This design is a 90-residue minibinder against Ferredoxin-1, a small iron-sulfur protein of the kind that carries electrons. Every verdict on binding here rests on a model's score for the interface, and the structures are modelled too; nothing was measured.

Target, Ferredoxin-1: MKVIINGKEFDIPKGVRFGELSHEIEKAGIEFGCTDGQCGVCVARVIKGMECLNEPSEEEEETLWRVGAVDEDQRLTCQLVIEKEDCDEIVIESED
Starting design, the first template: NILARNYYRDKRNMEKLMRDFERRGPRMKVRRLRRGVRLIRIGIRELEEAIRLSPHLRELVEMARELIEKLRILKEKYERVIEEYEREHQ

Predicted structure:
Amino acid sequence: MKVIINGKEFDIPKGVRFGELSHEIEKAGIEFGCTDGQCGVCVARVIKGMECLNEPSEEEEETLWRVGAVDEDQRLTCQLVIEKEDCDEIVIESED
Amino acid sequence: NILARNYYRDKRNMEKLMRDFERRGPRMKVRRLRRGVRLIRIGIRELEEAIRLSPHLRELVEMARELIEKLRILKEKYERVIEEYEREHQ
Repeated sequence: MKVIINGKEFDIPKGVRFGELSHEIEKAGIEFGCTDGQCGVCVARVIKGMECLNEPSEEEEETLWRVGAVDEDQRLTCQLVIEKEDCDEIVIESED
Repeated sequence: NILARNYYRDKRNMEKLMRDFERRGPRMKVRRLRRGVRLIRIGIRELEEAIRLSPHLRELVEMARELIEKLRILKEKYERVIEEYEREHQ
């Protein structure tokens, strides 16, 4: 499925956790400190396609609260999983 | 001090959630409201735990308890809009 991260195009399959692709995704500018959702470094905004992504777990939400990323479009990039492929694309942009 | 850090963090987070609710009002998507309820519940739980760890800081504990009450009020506002939506679409 087409995923645009900071303007760079990726093809990411359904069911793959984005943290497993951290080495590739870091090239688009998303920083990863850990990949288990506890550090909060990979916070980004899902601009388009959130309906095709997994719901955040309670652990992800605890981390989001802890780091102050409580806006509805904010997610931990490392915790994202594509669950549906009926979106045209997913668009993600980093925080500064 | 963990109680102070959690207090100011939760206050900032509450202000963000409250402004979002005031800006959007009854037009907020139910999914967004449900996420807000979960986030507020997490914030209350963590602040209550921080109070238990620092009960001797009496003034900060009182400030934190006041913030918890404000968070509960905001959560209730979210919940009432959710309930109204569910009655109209069930």

Two binder helices lay against a patch of the target with W65 and V70 near its middle and acidic residues around them. On the first helix, R9, D10, N13 and L17 touched the target's W65, with N13, K16 and L17 also reaching its V70. On the second, L39 and I42 supplied greasy contacts, while R31, R32, R38 and R45 formed salt bridges with the target's E55, E72, E61 and E58/E62 respectively.

The first mutant carried R9->N/K16->L, both on helix 1. R9 had packed against the target's W65 and R66; K16 had hydrogen-bonded to the backbone of G68 and packed on V70. Introducing R9->N/K16->L was predicted to lower binding to the target, so the template stayed. N9 now hydrogen-bonded to the W65 backbone, and L16 kept only the V70 contact. A likely factor is that leucine's side chain cannot hydrogen-bond.

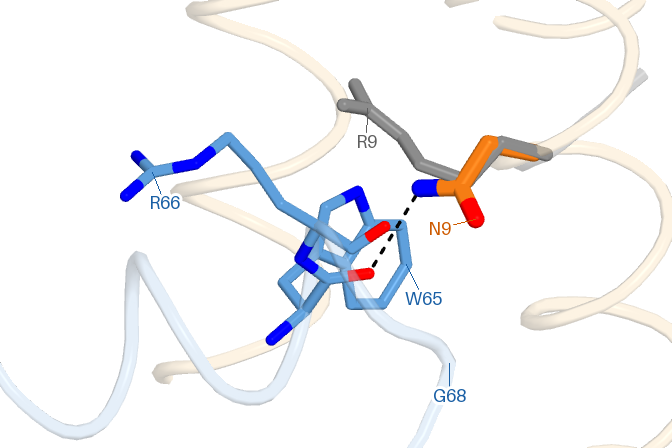
Close-up of R9->N near target residues W65, R66 and G68, with the old side chain gray, the new one orange and the target blue. These views use one predicted model apiece and draw its polar contacts as dashes; the discussion ignores those that don't recur across predictions.

N13->F/L17->I changed two neighbors on the same helix face. N13 hydrogen-bonded to the backbone of the target's W65 and packed on W65 and V70; L17 packed on the same pair. Predicted annotation for N13->F/L17->I: strongly affinity-reducing. The template was kept. The model could no longer place either residue reliably, so there were no new contacts to read. Phenylalanine's lack of a hydrogen-bonding side chain may have contributed.

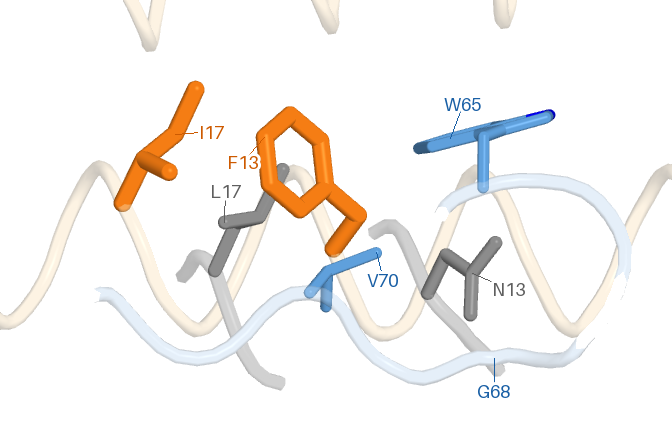
Close-up of N13->F and L17->I near target residues W65, G68 and V70.

N13->K/R35->K touched both helices. N13 made the contacts just described, and R35, on helix 2, hydrogen-bonded to the backbone of the target's D71 and Q74. The predicted effect of N13->K/R35->K on binding was negative, and large, so the template did not change. Neither lysine had a dependable position in the model, which leaves the cause open.

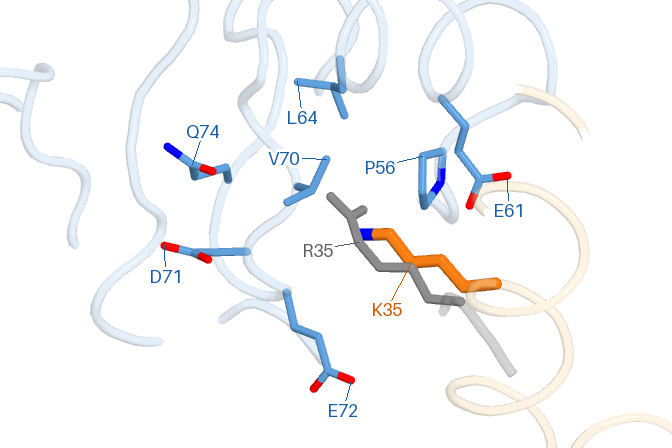
Close-up of R35->K near target residues P56, E61, L64, V70, D71, E72 and Q74.

L39->D/R45->K sat on helix 2. L39 packed on the target's E61, W65 and V70, while R45 held salt bridges with E58 and E62. Adding L39->D/R45->K to the binder should make binding much weaker, by the model's estimate, and the template stood. D39 still touched W65 but brought its negative charge close to E61, and K45 found no steady partner. Repulsion at E61 and the lost salt bridges probably both mattered.

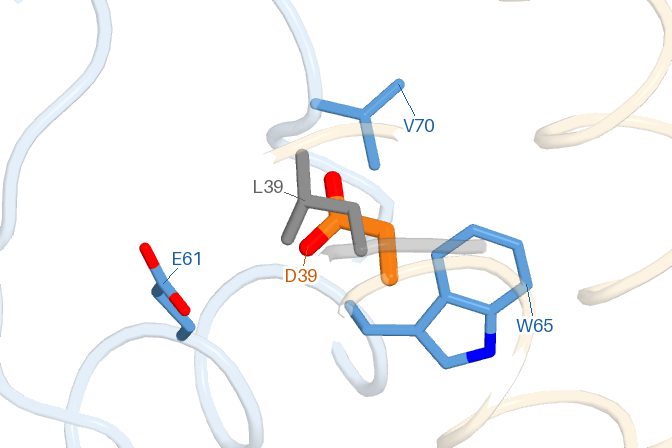
Close-up of L39->D near target residues E61, W65 and V70.

R9->Y/G43->Y placed an aromatic ring on each helix. R9 packed on the target's W65 and R66; G43 only grazed W65. For binding to the target, R9->Y/G43->Y was predicted to be very harmful, and the template was retained. Neither tyrosine could be positioned with confidence. Bulk at the former glycine is a possible cause, but the model does not settle it.

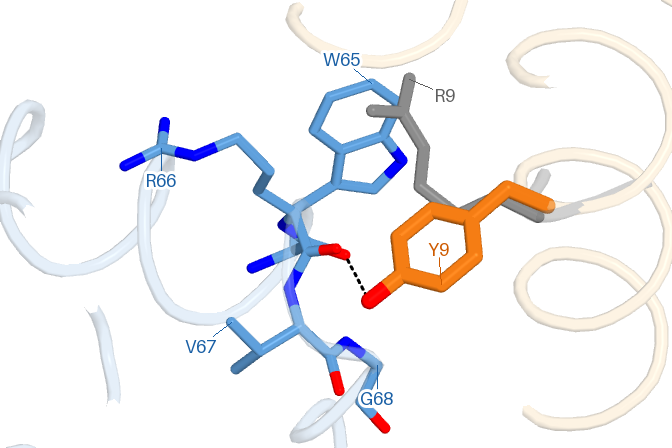
Close-up of R9->Y near target residues W65, R66, V67 and G68.

The E15->Q/L39->R/G43->A/L53->E mutant spread wider. The binder's E15 and L53 had no steady contact with the target, G43 lightly brushed W65, and L39 packed on E61, W65 and V70. Introducing E15->Q/L39->R/G43->A/L53->E was predicted to lower binding sharply, leaving the template in place. Yet R39 kept L39's contacts and added a salt bridge with E61 and hydrogen bonds to the backbone of A69 and V70, and A43 packed on W65. These contacts do not explain the drop.

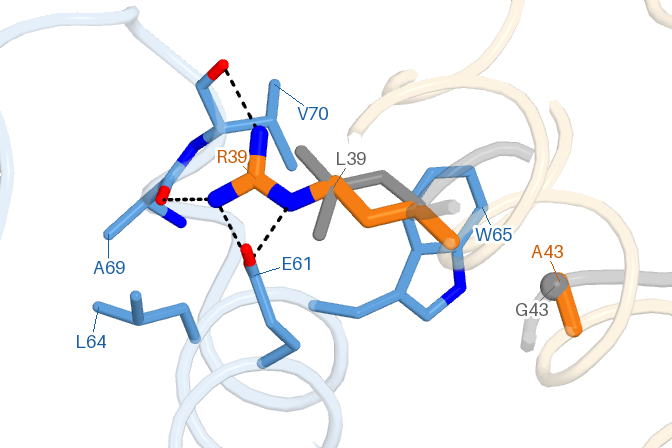
Close-up of L39->R and G43->A near target residues E61, L64, W65, A69 and V70.

L39->F/R41->V returned to helix 2, where L39 packed on the target's E61, W65 and V70 and R41 touched nothing steadily. Predicted annotation for L39->F/R41->V: affinity-neutral. The template was not replaced. F39 kept all three contacts and added L64, while V41 remained idle. A large nonpolar ring evidently suited this greasy spot about as well as leucine.

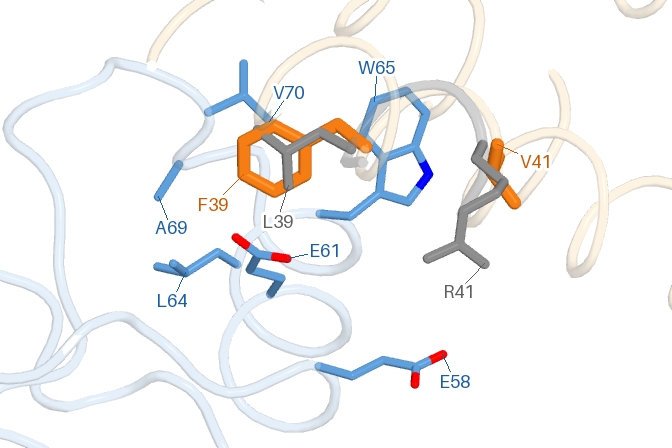
Close-up of L39->F and R41->V near target residues E58, E61, L64, W65, A69 and V70.

R32->E/E46->M changed charge at two helix 2 positions. R32 packed on the target's E72 and formed a salt bridge with it; E46 lay only lightly against E62 and W65. The predicted effect of R32->E/E46->M on binding was positive, and this mutant became the new template. E32 put like charge near E72, though the binder's R24 now formed a salt bridge there. M46 packed on E62, and removing a negative charge beside that glutamate may have helped.

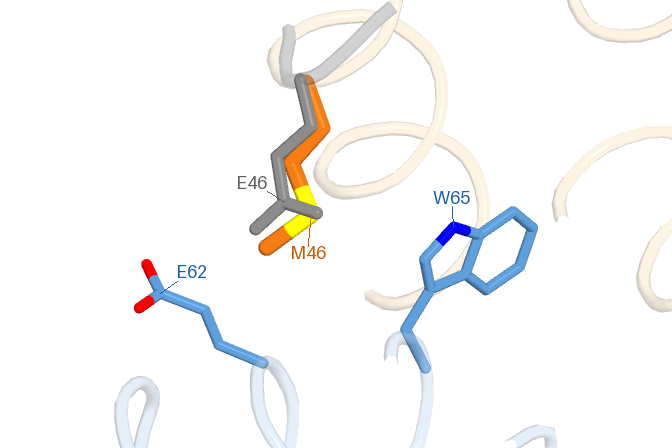
Close-up of E46->M near target residues E62 and W65.

D10->N/L17->N put two asparagines on helix 1. D10 hydrogen-bonded to the target's W65 and packed on it; L17 packed on W65 and V70. Adding D10->N/L17->N should make binding much weaker, the model predicted, so the template held. N10 preserved both of D10's contacts, but N17 scarcely met W65 or V70. A polar side chain probably suited that nonpolar contact poorly.

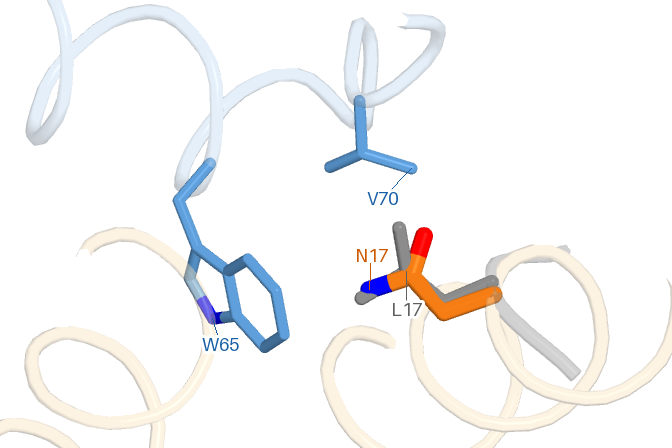
Close-up of L17->N near target residues W65 and V70.

R9->Q/L17->E/I42->Q/M46->N made four contact positions polar or kept them so. R9 packed on the target's W65 and R66, L17 on W65 and V70, I42 on E61, E62 and W65, and M46 on E62. For binding to the target, R9->Q/L17->E/I42->Q/M46->N was predicted to be very harmful; the template survived. None of the four new residues was reliably placed. Losing three nonpolar side chains at once is a reasonable suspect.

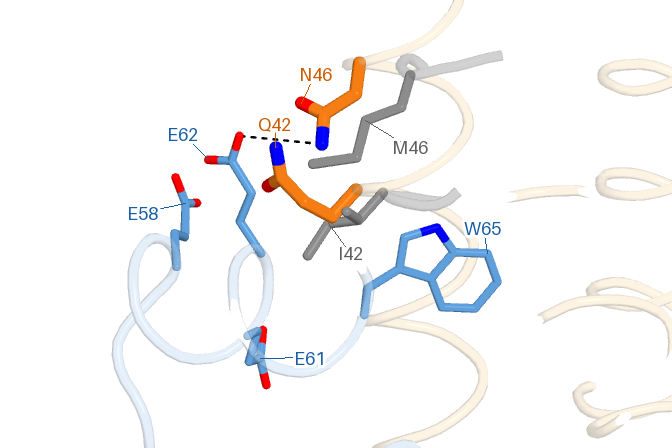
Close-up of I42->Q and M46->N near target residues E58, E61, E62 and W65.

L39->V/R45->V shortened two helix 2 side chains. L39 packed on the target's E61, W65 and V70, and R45 bridged E58 and E62. Introducing L39->V/R45->V was predicted to lower binding greatly, and the template remained. V39 touched only W65, and V45 had no steady contact. Valine is smaller than leucine and cannot replace arginine's charge, so both changes may have cost something.

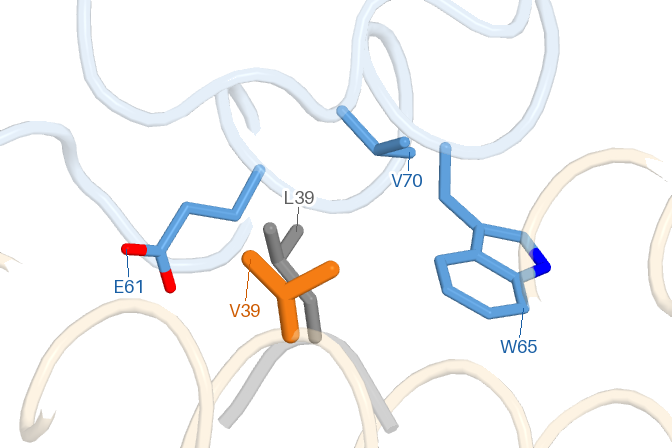
Close-up of L39->V near target residues E61, W65 and V70.

D20->M/G36->M put a methionine on each helix. D20 sat near the target's E72 with like charge, and G36 had no steady contact. Predicted annotation for D20->M/G36->M: affinity-enhancing. This mutant became the template. M20 packed on D71 and E72, and M36 also packed on E72. Removing D20's repulsive charge and adding nonpolar surface likely helped, though the two mutations cannot be separated.

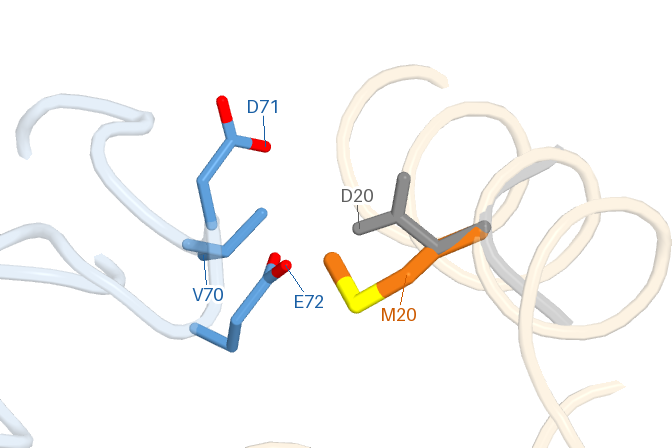
Close-up of D20->M near target residues V70, D71 and E72.

M20->D/R24->L changed the end of helix 1 and the loop after it. M20 packed on the target's D71 and E72, while R24 formed a salt bridge with E72. The predicted effect of M20->D/R24->L on binding was negative, so the template was unchanged. D20 again faced like charge, now from both D71 and E72, and L24 hardly touched E72. Less favorable charge pairing fits the result.

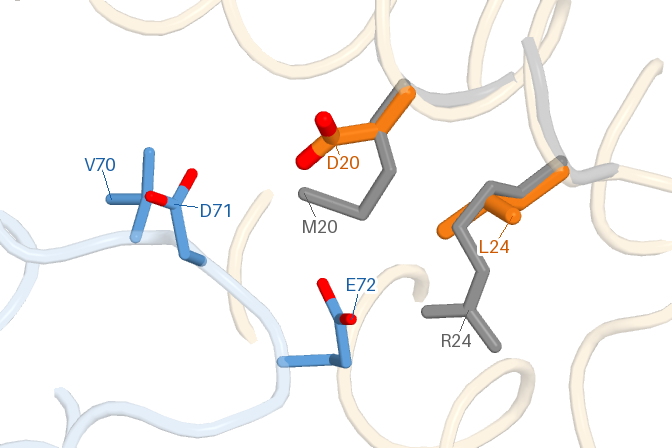
Close-up of M20->D and R24->L near target residues V70, D71 and E72.

D10->S/R31->F/I42->R/R45->L came together. D10 hydrogen-bonded to and packed on the target's W65; R31 packed on M50 and E55 and bridged E55; I42 packed on E61 and E62; R45 bridged E58. Adding D10->S/R31->F/I42->R/R45->L should make binding weaker, according to the prediction, and the template was kept. S10 retained both W65 contacts, F31 kept only M50, and L45 had no steady contact. R42 gained salt bridges with E58 and E62, so the contacts give a mixed account.

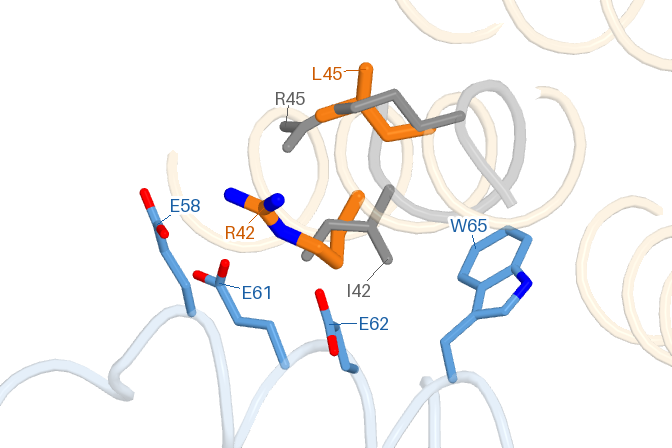
Close-up of I42->R and R45->L near target residues E58, E61, E62 and W65.

R24->K/R31->I altered two positively charged residues. R24 bridged the target's E72, and R31 packed on M50 and E55 with a salt bridge to E55. For binding to the target, R24->K/R31->I was predicted to be inconsequential, so the template carried on. K24 kept the E72 bridge, as its like charge allows, while I31 only packed on E55. The salt bridge from position 31 seemed dispensable here.

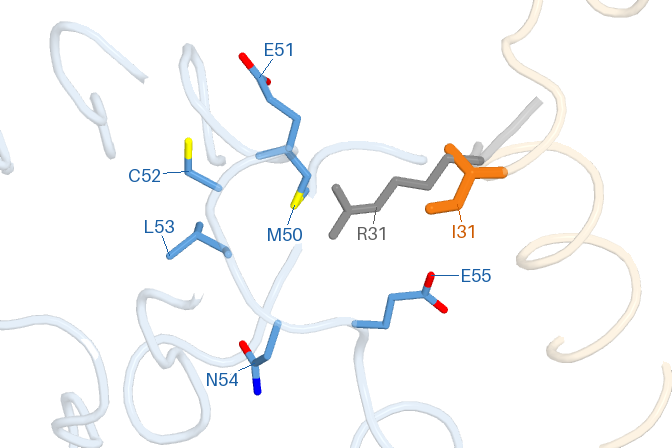
Close-up of R31->I near target residues M50, E51, C52, L53, N54 and E55.

N13->W/L17->Y brought two aromatic residues to helix 1. N13 hydrogen-bonded to the W65 backbone and packed on the target's W65 and V70, which L17 also packed against. Introducing N13->W/L17->Y was predicted to lower binding severely, and the template stayed put. Neither new side chain had a trustworthy position. Both are much larger than the originals, so crowding is plausible but unproven.

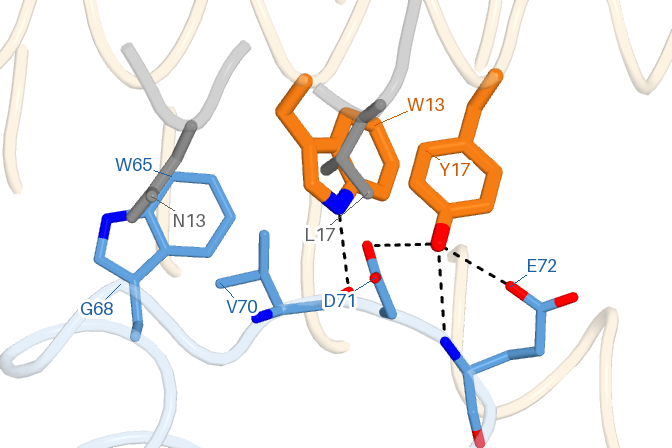
Close-up of N13->W and L17->Y near target residues W65, G68, V70, D71 and E72.

N13->T/R31->K/R38->V/M46->L spanned both helices. N13 had its usual W65 and V70 contacts, R31 packed on the target's M50 and E55 and bridged E55, R38 bridged E55 and E61 and packed on E61, and M46 packed on E62. Predicted annotation for N13->T/R31->K/R38->V/M46->L: strongly affinity-reducing. The template was not displaced. T13 packed on W65 and V70 without the hydrogen bond, K31 kept its salt bridge, V38 lost steady contact, and L46 moved to R66. The loss of R38's charge probably contributed.

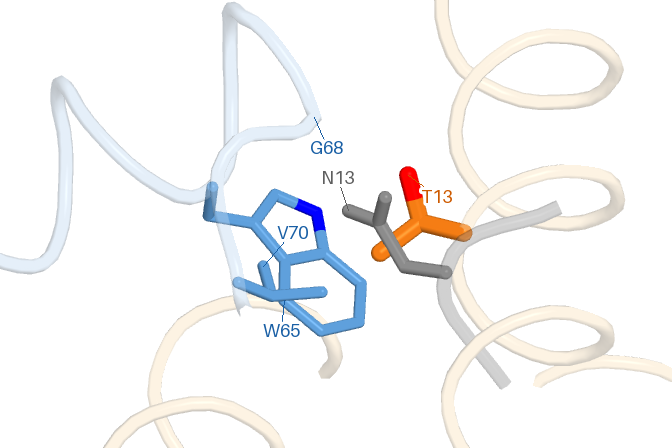
Close-up of N13->T near target residues W65, G68 and V70.

R5->N/E22->D/R24->K/L39->F combined two quiet positions with two contacting ones. The binder's R5 and E22 had no steady contact, R24 bridged the target's E72, and L39 packed on E61, W65 and V70. The predicted effect of R5->N/E22->D/R24->K/L39->F on binding was positive, and this mutant took over as the template. N5 and D22 still made no steady contact, K24 kept its bridge, and F39 added L64 to L39's contacts. The larger nonpolar surface of F39 may have helped, but no single mutation can claim the gain.

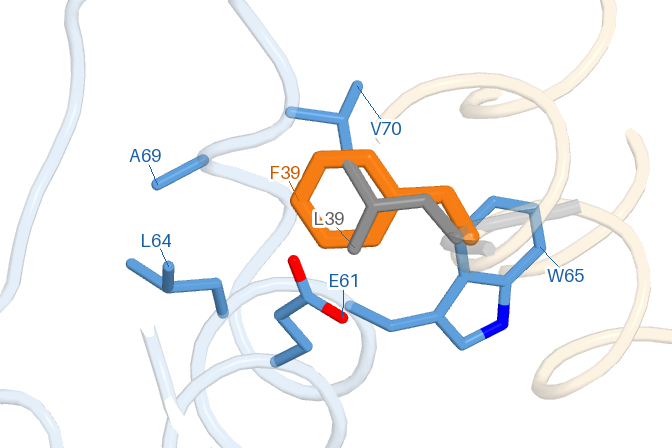
Close-up of L39->F near target residues E61, L64, W65, A69 and V70.

That last mutant was the overall best, with predicted binding far better than the starting design's.

Final design: NILANNYYRDKRNMEKLMRMFDRKGPRMKVRELRRMVRFIRIGIRMLEEAIRLSPHLRELVEMARELIEKLRILKEKYERVIEEYEREHQ

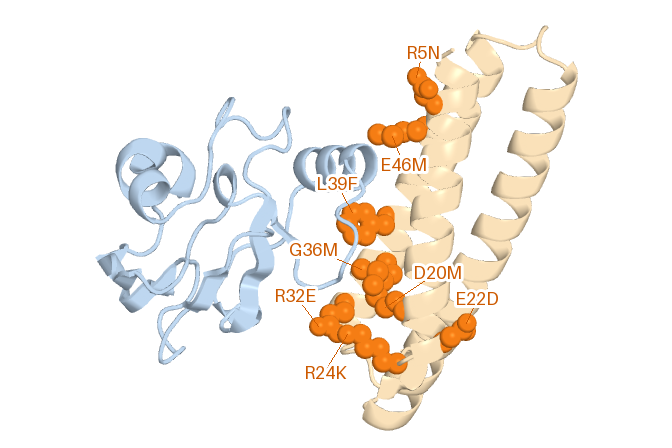
The whole final complex, with the target pale blue, the binder pale orange, and the side chains that differ from the start shown as orange spheres.

The predictions favor a binder that covers the target's W65 and V70 while answering the acids around them. On helix 1, N13 and L17 look hardest to replace: every mutant that changed either was predicted far worse, though always alongside other mutations. N13 combines a hydrogen bond with packing, and L17 offers compact nonpolar contact. R9 also had no successful substitute. D10 is less clear, since asparagine and serine kept its contacts in mutants that fared poorly overall.

On helix 2, position 39 favors a large nonpolar side chain. Leucine and phenylalanine both served, whereas aspartate, arginine and valine appeared in much weaker mutants. Arginine at 38 and 45 suits the target's E55, E58, E61 and E62; every replacement tried there lost steady contact, again in mixed company. Position 31 is more forgiving. Around E72, a positive residue at 24 and methionines at 20 and 36 look favorable, as does methionine at 46 beside E62. Added negative charge near these acids is generally a risk, but E32 sits in the best design, so it is not a strict rule. Nor are extra contacts a guarantee, as R39 showed.